Researcher: A tryptophan on a helix, next to a strand, marks this site on 3-dehydroquinate dehydratase from Buchnera aphidicola subsp. Acyrthosiphon pisum.

The target is: MKNNINILLINGPNLNLLGTRETEIYGDITLPDLLKNLEKRAKKLNMSLKHIQSNAEHVLIDKIHSSRKNINYIIINPAAFTHTSIAIRDALIAVEIPFIEIHISNIYSREDFRSHSWLSDISQGVICGLGLDGYHWALETISNRLIHLK

The starting 74-residue minibinder is: DSNIPYGVFFDDLRVEKVVMAGKKDDDGNNYLVNTFELNGKKYVIILDEDGEIVYSEAKKAGLAPSSIRIKKLD

In silico complex, binder last:
Amino acid sequence: MKNNINILLINGPNLNLLGTRETEIYGDITLPDLLKNLEKRAKKLNMSLKHIQSNAEHVLIDKIHSSRKNINYIIINPAAFTHTSIAIRDALIAVEIPFIEIHISNIYSREDFRSHSWLSDISQGVICGLGLDGYHWALETISNRLIHLK
Amino acid sequence: DSNIPYGVFFDDLRVEKVVMAGKKDDDGNNYLVNTFELNGKKYVIILDEDGEIVYSEAKKAGLAPSSIRIKKLD
């Protein structure tokens, strides 16, 4: 195999505000700072990290479609689309790229509308409630699984 | 929510649908709750914030202890 492993990180609605609001809950690390740190970790793991954040469902769907030829694994924090987007679910099924679903907070400890995911049953795994470390754990999980596929 | 720096990896390829969930109890203690599927059944392994196993269904699931790796994030 000639090429490095290419990872696409997808961040859903409002995650562009990370580190600028609700900092007592989510910390003060901004999305650009997080991405910079994740790119460094991916490089150390011999993986290439591409990323997109959008509040628009169709933008994320189109990105998933265009990833079919060159992305080996997806990390997705779907934010509110977790609970609402059958369309993102169907896009992920159609491209057959394995993915890990992540959430900064623990969605399974909630008793209301935020306890269900349209993605988790088709994912390769879920990481939640570990804050921003969840992004780092997703990269480590992918690296560990690819070692075992050799 | 949880600031636990440990995670669990499974070397047994039959393990599927792993969920790593950080959780805090009413007293503020941090735990990592790991659920997984093996042969269509769900099992749980729980770590405390020092990375020690405080509850495990690995034996019930038929997993060898050596196939369960605990890692610290660095």
């Amino acid at each position: 195999m000639k090429n490095n492993i290419n990872i696409l990180l997808i961040n859903g609605p409002n995650l562009n505000l990370l580190g600028t609001r609700e900092t007592e809950i989510y910390g003060d690390i901004t999305l650009p700072d997080l991405l910079k740190n994740l790119e460094k970790r991916a490089k150390k793991l011999n993986m290439s990290l591409k990323h997109i954040q959008s509040n628009a469902e169709h933008v994320l769907i189109d990105k998933i479609h265009s990833s079919r030829k060159n992305i080996n694994y997806i990390i997705i924090n779907p934010a509110a689309f977790t609970h609402t987007s059958i369309a993102i679910r169907d896009a992920l099924i159609a491209v057959e790229i394995p993915f890990i679903e992540i959430h900064i907070s623990n969605i399974y400890s909630r008793e209301d509308f935020r306890s269900h995911s349209w993605l988790s049953d088709i994912s390769q795994g879920v990481i939640c409630g570990l804050g921003l470390d969840g992004y780092h754990w997703a990269l480590e999980t992918i690296s560990n699984r690819l070692i075992h596929l050799k | 929510d949880s600031n636990i720096p440990y995670g669990v990896f499974f070397d047994d390829l039959r393990v599927e649908k792993v969920v790593m969930a950080g959780k805090k109890d009413d007293d503020g203690n941090n735990y990592l709750v790991n659920t997984f599927e093996l042969n269509g059944k769900k099992y749980v392994i729980i770590l405390d914030e020092d990375g020690e196993i405080v509850y495990s269904e690995a034996k019930k699931a038929g997993l060898a202890p050596s196939s369960i790796r605990i890692k610290k994030l660095d």

How do they meet?

Modeller: Every structure and outcome here is computed, not measured. The binder's second strand pairs with the backbone of target Val126 and Cys128, while binder Phe9, Met20, Lys71 and Leu73 gather around that tryptophan, Trp137. Each variant is compared with the baseline, the best design so far.

Researcher: Would the binder bind better or worse after V18N+R69H?

Modeller: Worse, the prediction says. Binder Asn18 keeps valine's strand pairing and adds a hydrogen bond to target Arg145, but His69, on the sixth strand, loses arginine's bond to target Asn144. The binder's first two residues also lose contacts. Either substitution could be responsible.

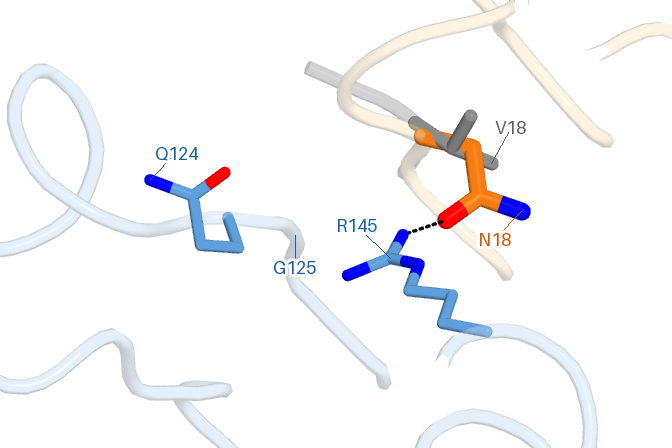
V18N near target Gln124, Gly125 and Arg145, with the old side chain gray, the new one orange and target residues blue. Only one of the repeated predictions is pictured each time, with dashes for its possible hydrogen bonds; only those that persist from model to model count as bonds in the text.

Researcher: Does V18I+A21I impair binding to the target?

Modeller: No, it improves predicted binding, and both substitutions enter the baseline. Binder Ile18 extends the pairing to target Gln124 and rests against Arg145. Where alanine hardly reached the target, Ile21 meets its Tyr108 and Cys128. Isoleucine suits strands and offers more nonpolar surface, which may explain the joint gain.

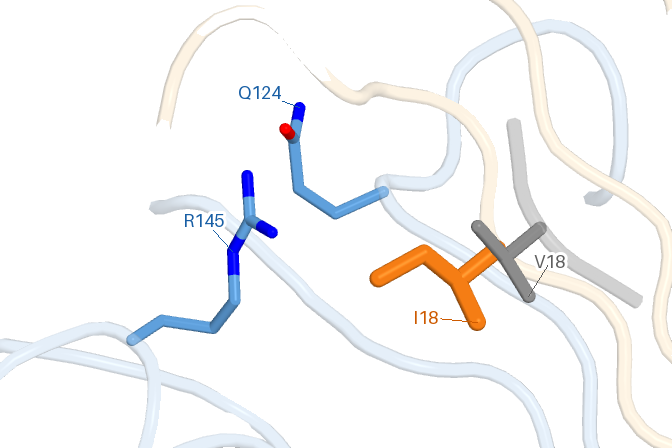
V18I beside target Gln124 and Arg145.

Researcher: Is the I4R+V8I+F9L+G22M variant going to bind worse?

Modeller: No, it is predicted to bind better, and all four carry forward. In the binder's opening loop, Arg4 turns a glancing contact with target Asp133 into a salt bridge. Met22 keeps glycine's backbone pairing and adds packing against target Gly129 and Leu130. On the first strand, Leu9 covers target Trp137, Glu140 and Asn144 as phenylalanine did, while Ile8 only grazes Trp137. No single substitution can take the credit.

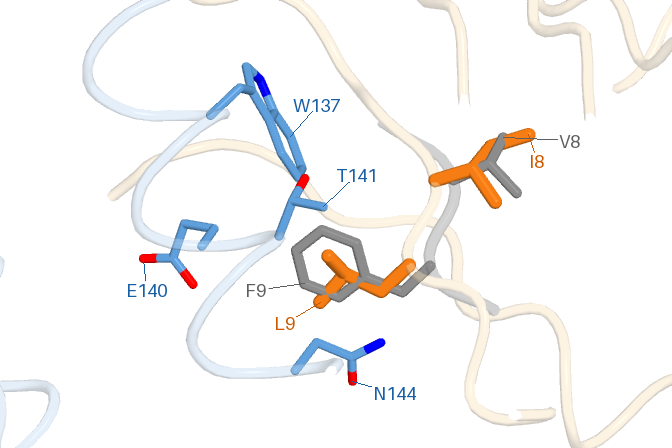
F9L and V8I with target Trp137, Glu140, Thr141 and Asn144.

Researcher: Is the binder improved by P5R+G7F+L9Y+K71F?

Modeller: It appears not; predicted binding is far worse. In the baseline, binder Pro5 lies against target Leu130 and Asp133, and Lys71 forms a salt bridge with target Glu140. Three new aromatic rings might crowd target Trp137, but the variant cannot be placed reliably, so its contacts are unknown.

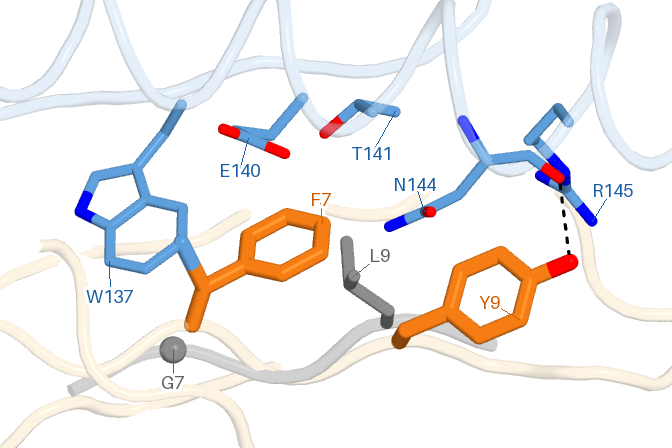
L9Y and G7F with target Trp137, Glu140 and Asn144.

Researcher: What's the likely effect of Y6L+L9Q?

Modeller: A large predicted loss in binding. Binder position 6 only brushes target Trp137 with either residue. Gln9 still meets that ring but gives up leucine's packing against target Glu140 and Asn144, suggesting that a polar amide covers this helix face poorly.

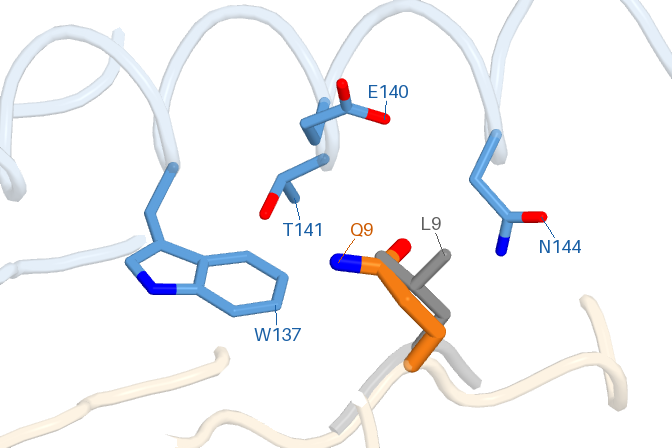
L9Q with target Trp137, Glu140 and Asn144.

Researcher: Would R4S+M22F help or hurt the interaction?

Modeller: Neither, really, as modelled, so the baseline stays. Binder Ser4 loses the salt bridge to target Asp133, although binder Asn3 picks up a hydrogen bond there. Phe22 covers target Gly129 and Leu130 as methionine did, and its backbone bonds to target Asn106. The salt bridge seems replaceable.

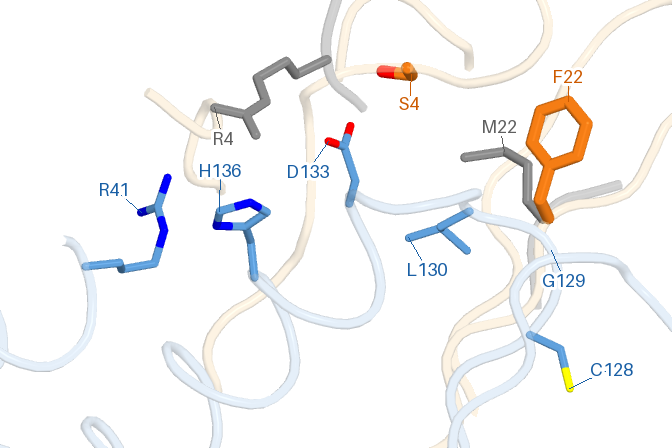
M22F and R4S with target Gly129, Leu130 and Asp133.

Researcher: Would binding be better or worse after M20I+I21A+M22L+N30D?

Modeller: Neither, it is expected to be similar, and none is kept. Binder Ile20 retains target Ile127 but loses Trp137, and Ala21 gives up target Tyr108. Leu22 packs much like methionine, and position 30 stays off the interface. The backbone pairing survives, perhaps explaining the tolerance.

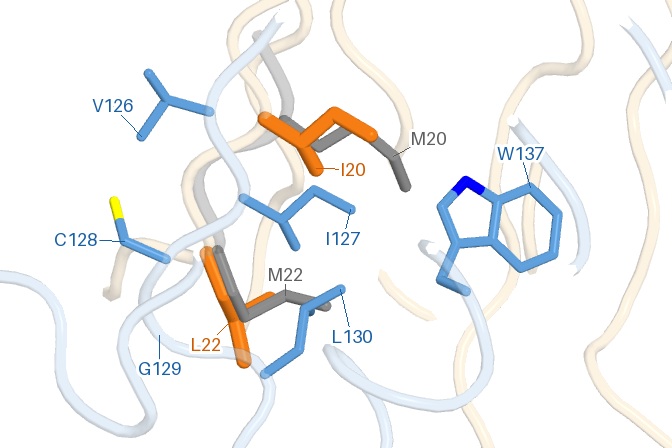
M20I and M22L along target Val126 to Leu130, with Trp137.

Researcher: Does V15Q+I21N+K71Y+D74E impair binding?

Modeller: Yes, predicted binding is severely impaired. In the baseline, binder Val15 bonds through its backbone to target Arg145, Ile21 lies against target Tyr108, and Lys71 and Asp74 form salt bridges with target Glu140 and Arg41, respectively. No dependable arrangement emerges for the variant, so contacts cannot explain the loss.

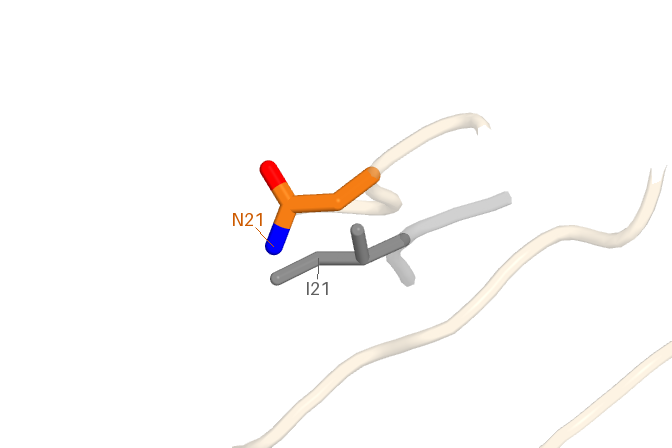
I21N, with the old binder overlaid on the new pose and no target residue near enough to draw.

Researcher: Is the G7F+L9F+N29D+D74R variant going to bind worse?

Modeller: Yes, far worse in the prediction. Binder Phe7 reaches target Leu130, Asp133 and Trp137, where glycine made little contact, but terminal Arg74 loses the salt bridge to target Arg41. Position 29 makes no lasting contact, and Phe9 already served in earlier baselines. The charge reversal or crowding from two rings could be the cost.

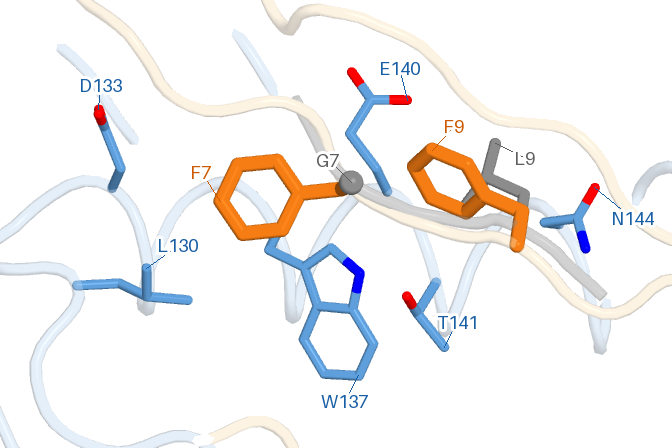
L9F and G7F with target Leu130, Asp133, Trp137 and Glu140.

Researcher: Is the binder improved by R4F+M20I+I21A+A64D?

Modeller: It appears not; computed binding hardly changes, and the baseline stands. Binder Phe4 loses the salt bridge to target Asp133, Ile20 loses target Trp137, and Ala21 loses target Tyr108. Loop position 64 remains out of contact. Again those side-chain contacts look dispensable, though new ones from binder Asp1 and Asp11 may compensate.

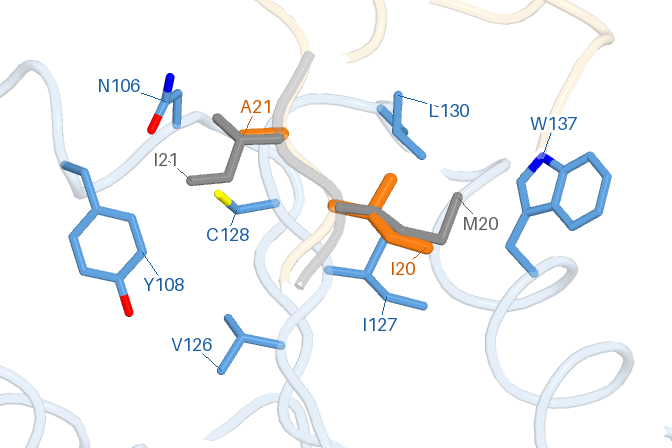
M20I and I21A with target Tyr108, Ile127, Cys128 and Trp137.

Researcher: What's the likely effect of G7F+M22P?

Modeller: Likely a large loss in modelled binding. Binder Pro22 still touches target Gly129 and Leu130, but proline has no amide hydrogen, and the backbone bond to target Cys128 disappears. Phe7 settles on target Trp137 and Glu140 while binder Leu9 loses both. Broken pairing and displaced packing are both plausible causes.

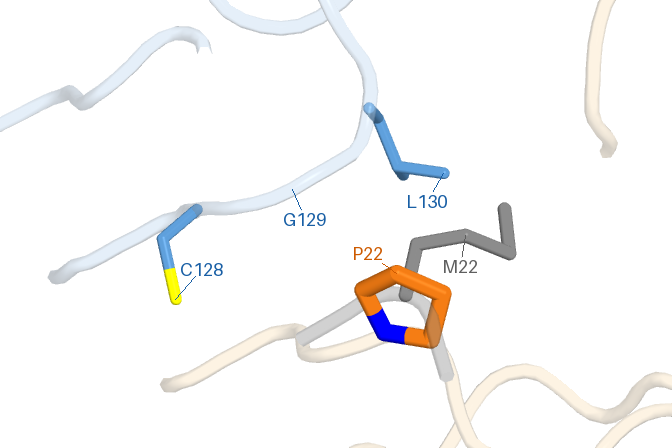
M22P beside target Cys128, Gly129 and Leu130.

Researcher: Would I18E+K71H help or hurt?

Modeller: Hurt, according to the prediction. Binder Glu18 trades packing against target Arg145 for a salt bridge and loses its pairing with target Gln124. His71 stays on target Trp137 but loses the salt bridge to Glu140. The new charge pair apparently fails to repay those losses.

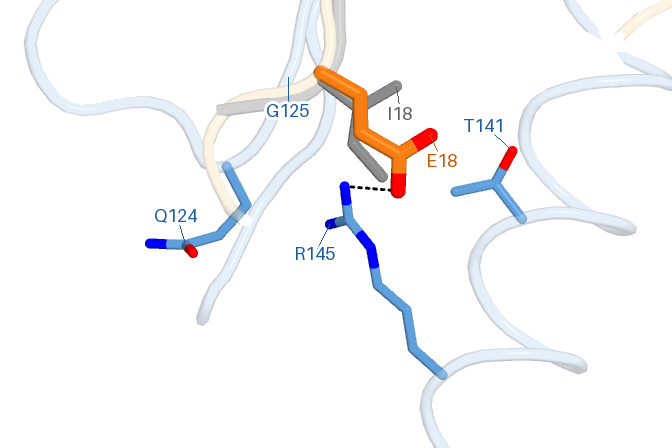
I18E with target Gln124, Thr141 and Arg145.

Researcher: Would the binder bind better or worse after Y6I+L13S+I18S+L73Q?

Modeller: Far worse, as modelled. Binder Ser13 and Ser18 give up packing against target Arg145, although Ser18 hydrogen-bonds to it. Gln73 adds hydrogen bonds to target Asp133 and Trp137, binder Arg4 loses its salt bridge, and position 6 stays peripheral. Polar groups must shed water to bind, so they may be poor replacements for nonpolar ones here.

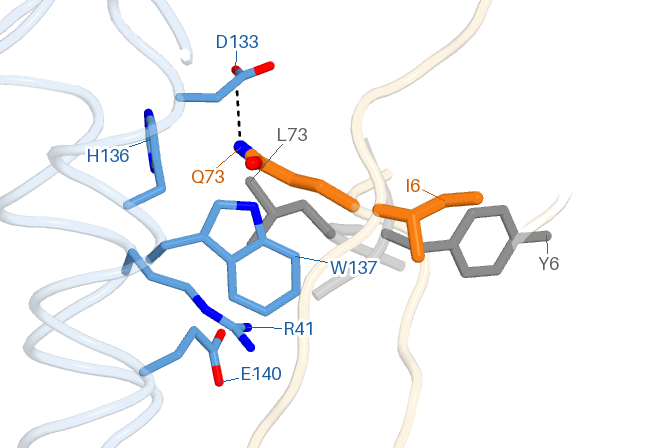
L73Q and Y6I with target Asp133, His136 and Trp137.

Researcher: Does L13P+N39D impair binding?

Modeller: No, it slightly improves predicted binding, and both join the baseline. Binder Pro13 only skims target Arg145 and Leu149, whereas leucine packed against Arg145 and His148 and made a backbone bond. Binder Ile18 also slips off Arg145, and loop position 39 is outside the interface. The contacts don't explain the gain; proline might stiffen its loop.

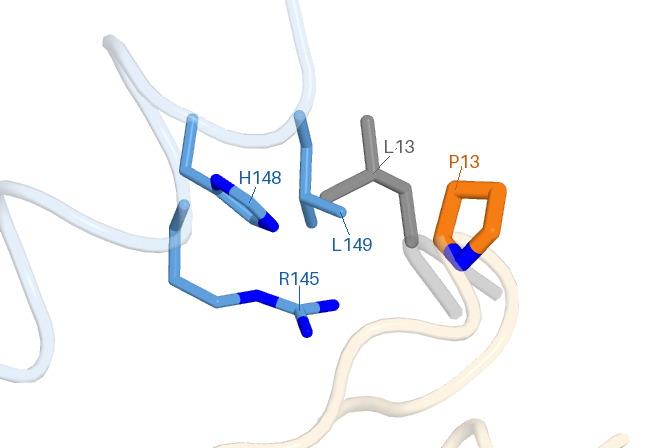
L13P near target Arg145, His148 and Leu149.

Researcher: Is the K17W+I18F+I21L+R69N variant going to bind worse?

Modeller: No, about equally in the prediction, so it is not adopted. Binder Phe18 packs broadly, including against target Ile127, Thr141 and Arg145, but both it and Trp17 lose backbone pairing with target Gln124. Leu21 keeps target Tyr108 and Cys128, while Asn69 drops the bond to target Asn144. Gains and losses may cancel.

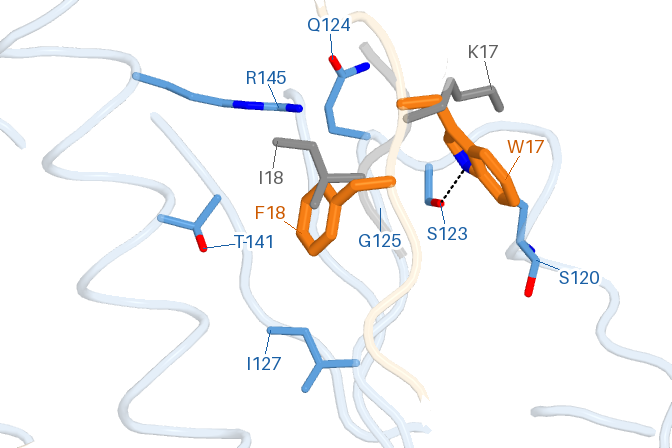
I18F and K17W with target Ser123, Gln124, Ile127 and Arg145.

Researcher: Is the binder improved by P5R+L73R?

Modeller: It appears not; predicted binding worsens. Binder Arg5 loses proline's packing against target Leu130 and Asp133. Arg73 gains a salt bridge to Asp133 and still touches target Trp137, but binder Leu9 and Met20 both leave that ring. Disturbing this nonpolar cluster may outweigh the added attraction.

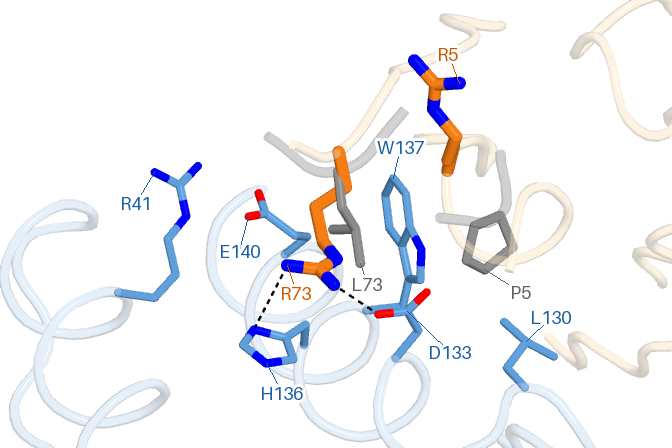
L73R and P5R with target Leu130, Asp133, His136 and Trp137.

Researcher: Which design comes out best overall?

Modeller: The one carrying I4R+V8I+F9L+L13P+V18I+A21I+G22M+N39D. It is predicted to bind far better than the start, with a confidently modelled interface.

Its sequence is: DSNRPYGILFDDPRVEKIVMIMKKDDDGNNYLVNTFELDGKKYVIILDEDGEIVYSEAKKAGLAPSSIRIKKLD

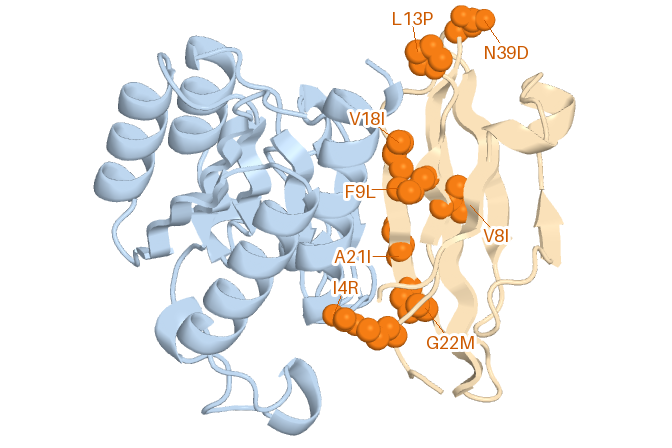
The final complex, with the target pale blue, the binder pale orange and side chains that differ from the start as orange spheres.

Researcher: What does this target want from a binder?

Modeller: The predictions favor a strand, binder positions 17 to 22, paired with the backbone of target Gln124, Val126 and Cys128. Nonpolar side chains suit it: isoleucine or phenylalanine at 18, methionine or isoleucine at 20, and methionine, leucine or phenylalanine at 22. Position 21 accepts isoleucine, leucine or alanine.

They also favor nonpolar packing around target Trp137 and its helix from binder Pro5, Leu9 and Leu73, edged by salt bridges from Lys71 and Asp74 to target Glu140 and Arg41. Binder Arg4's salt bridge looks optional.

Because substitutions come in groups, the warnings are inferences. The predictions disfavor proline at binder position 22, phenylalanine at 7, arginine at 5, replacing Lys71 or Asp74, and polar or charged residues at 9, 18 or 73, even where they add a hydrogen bond or salt bridge.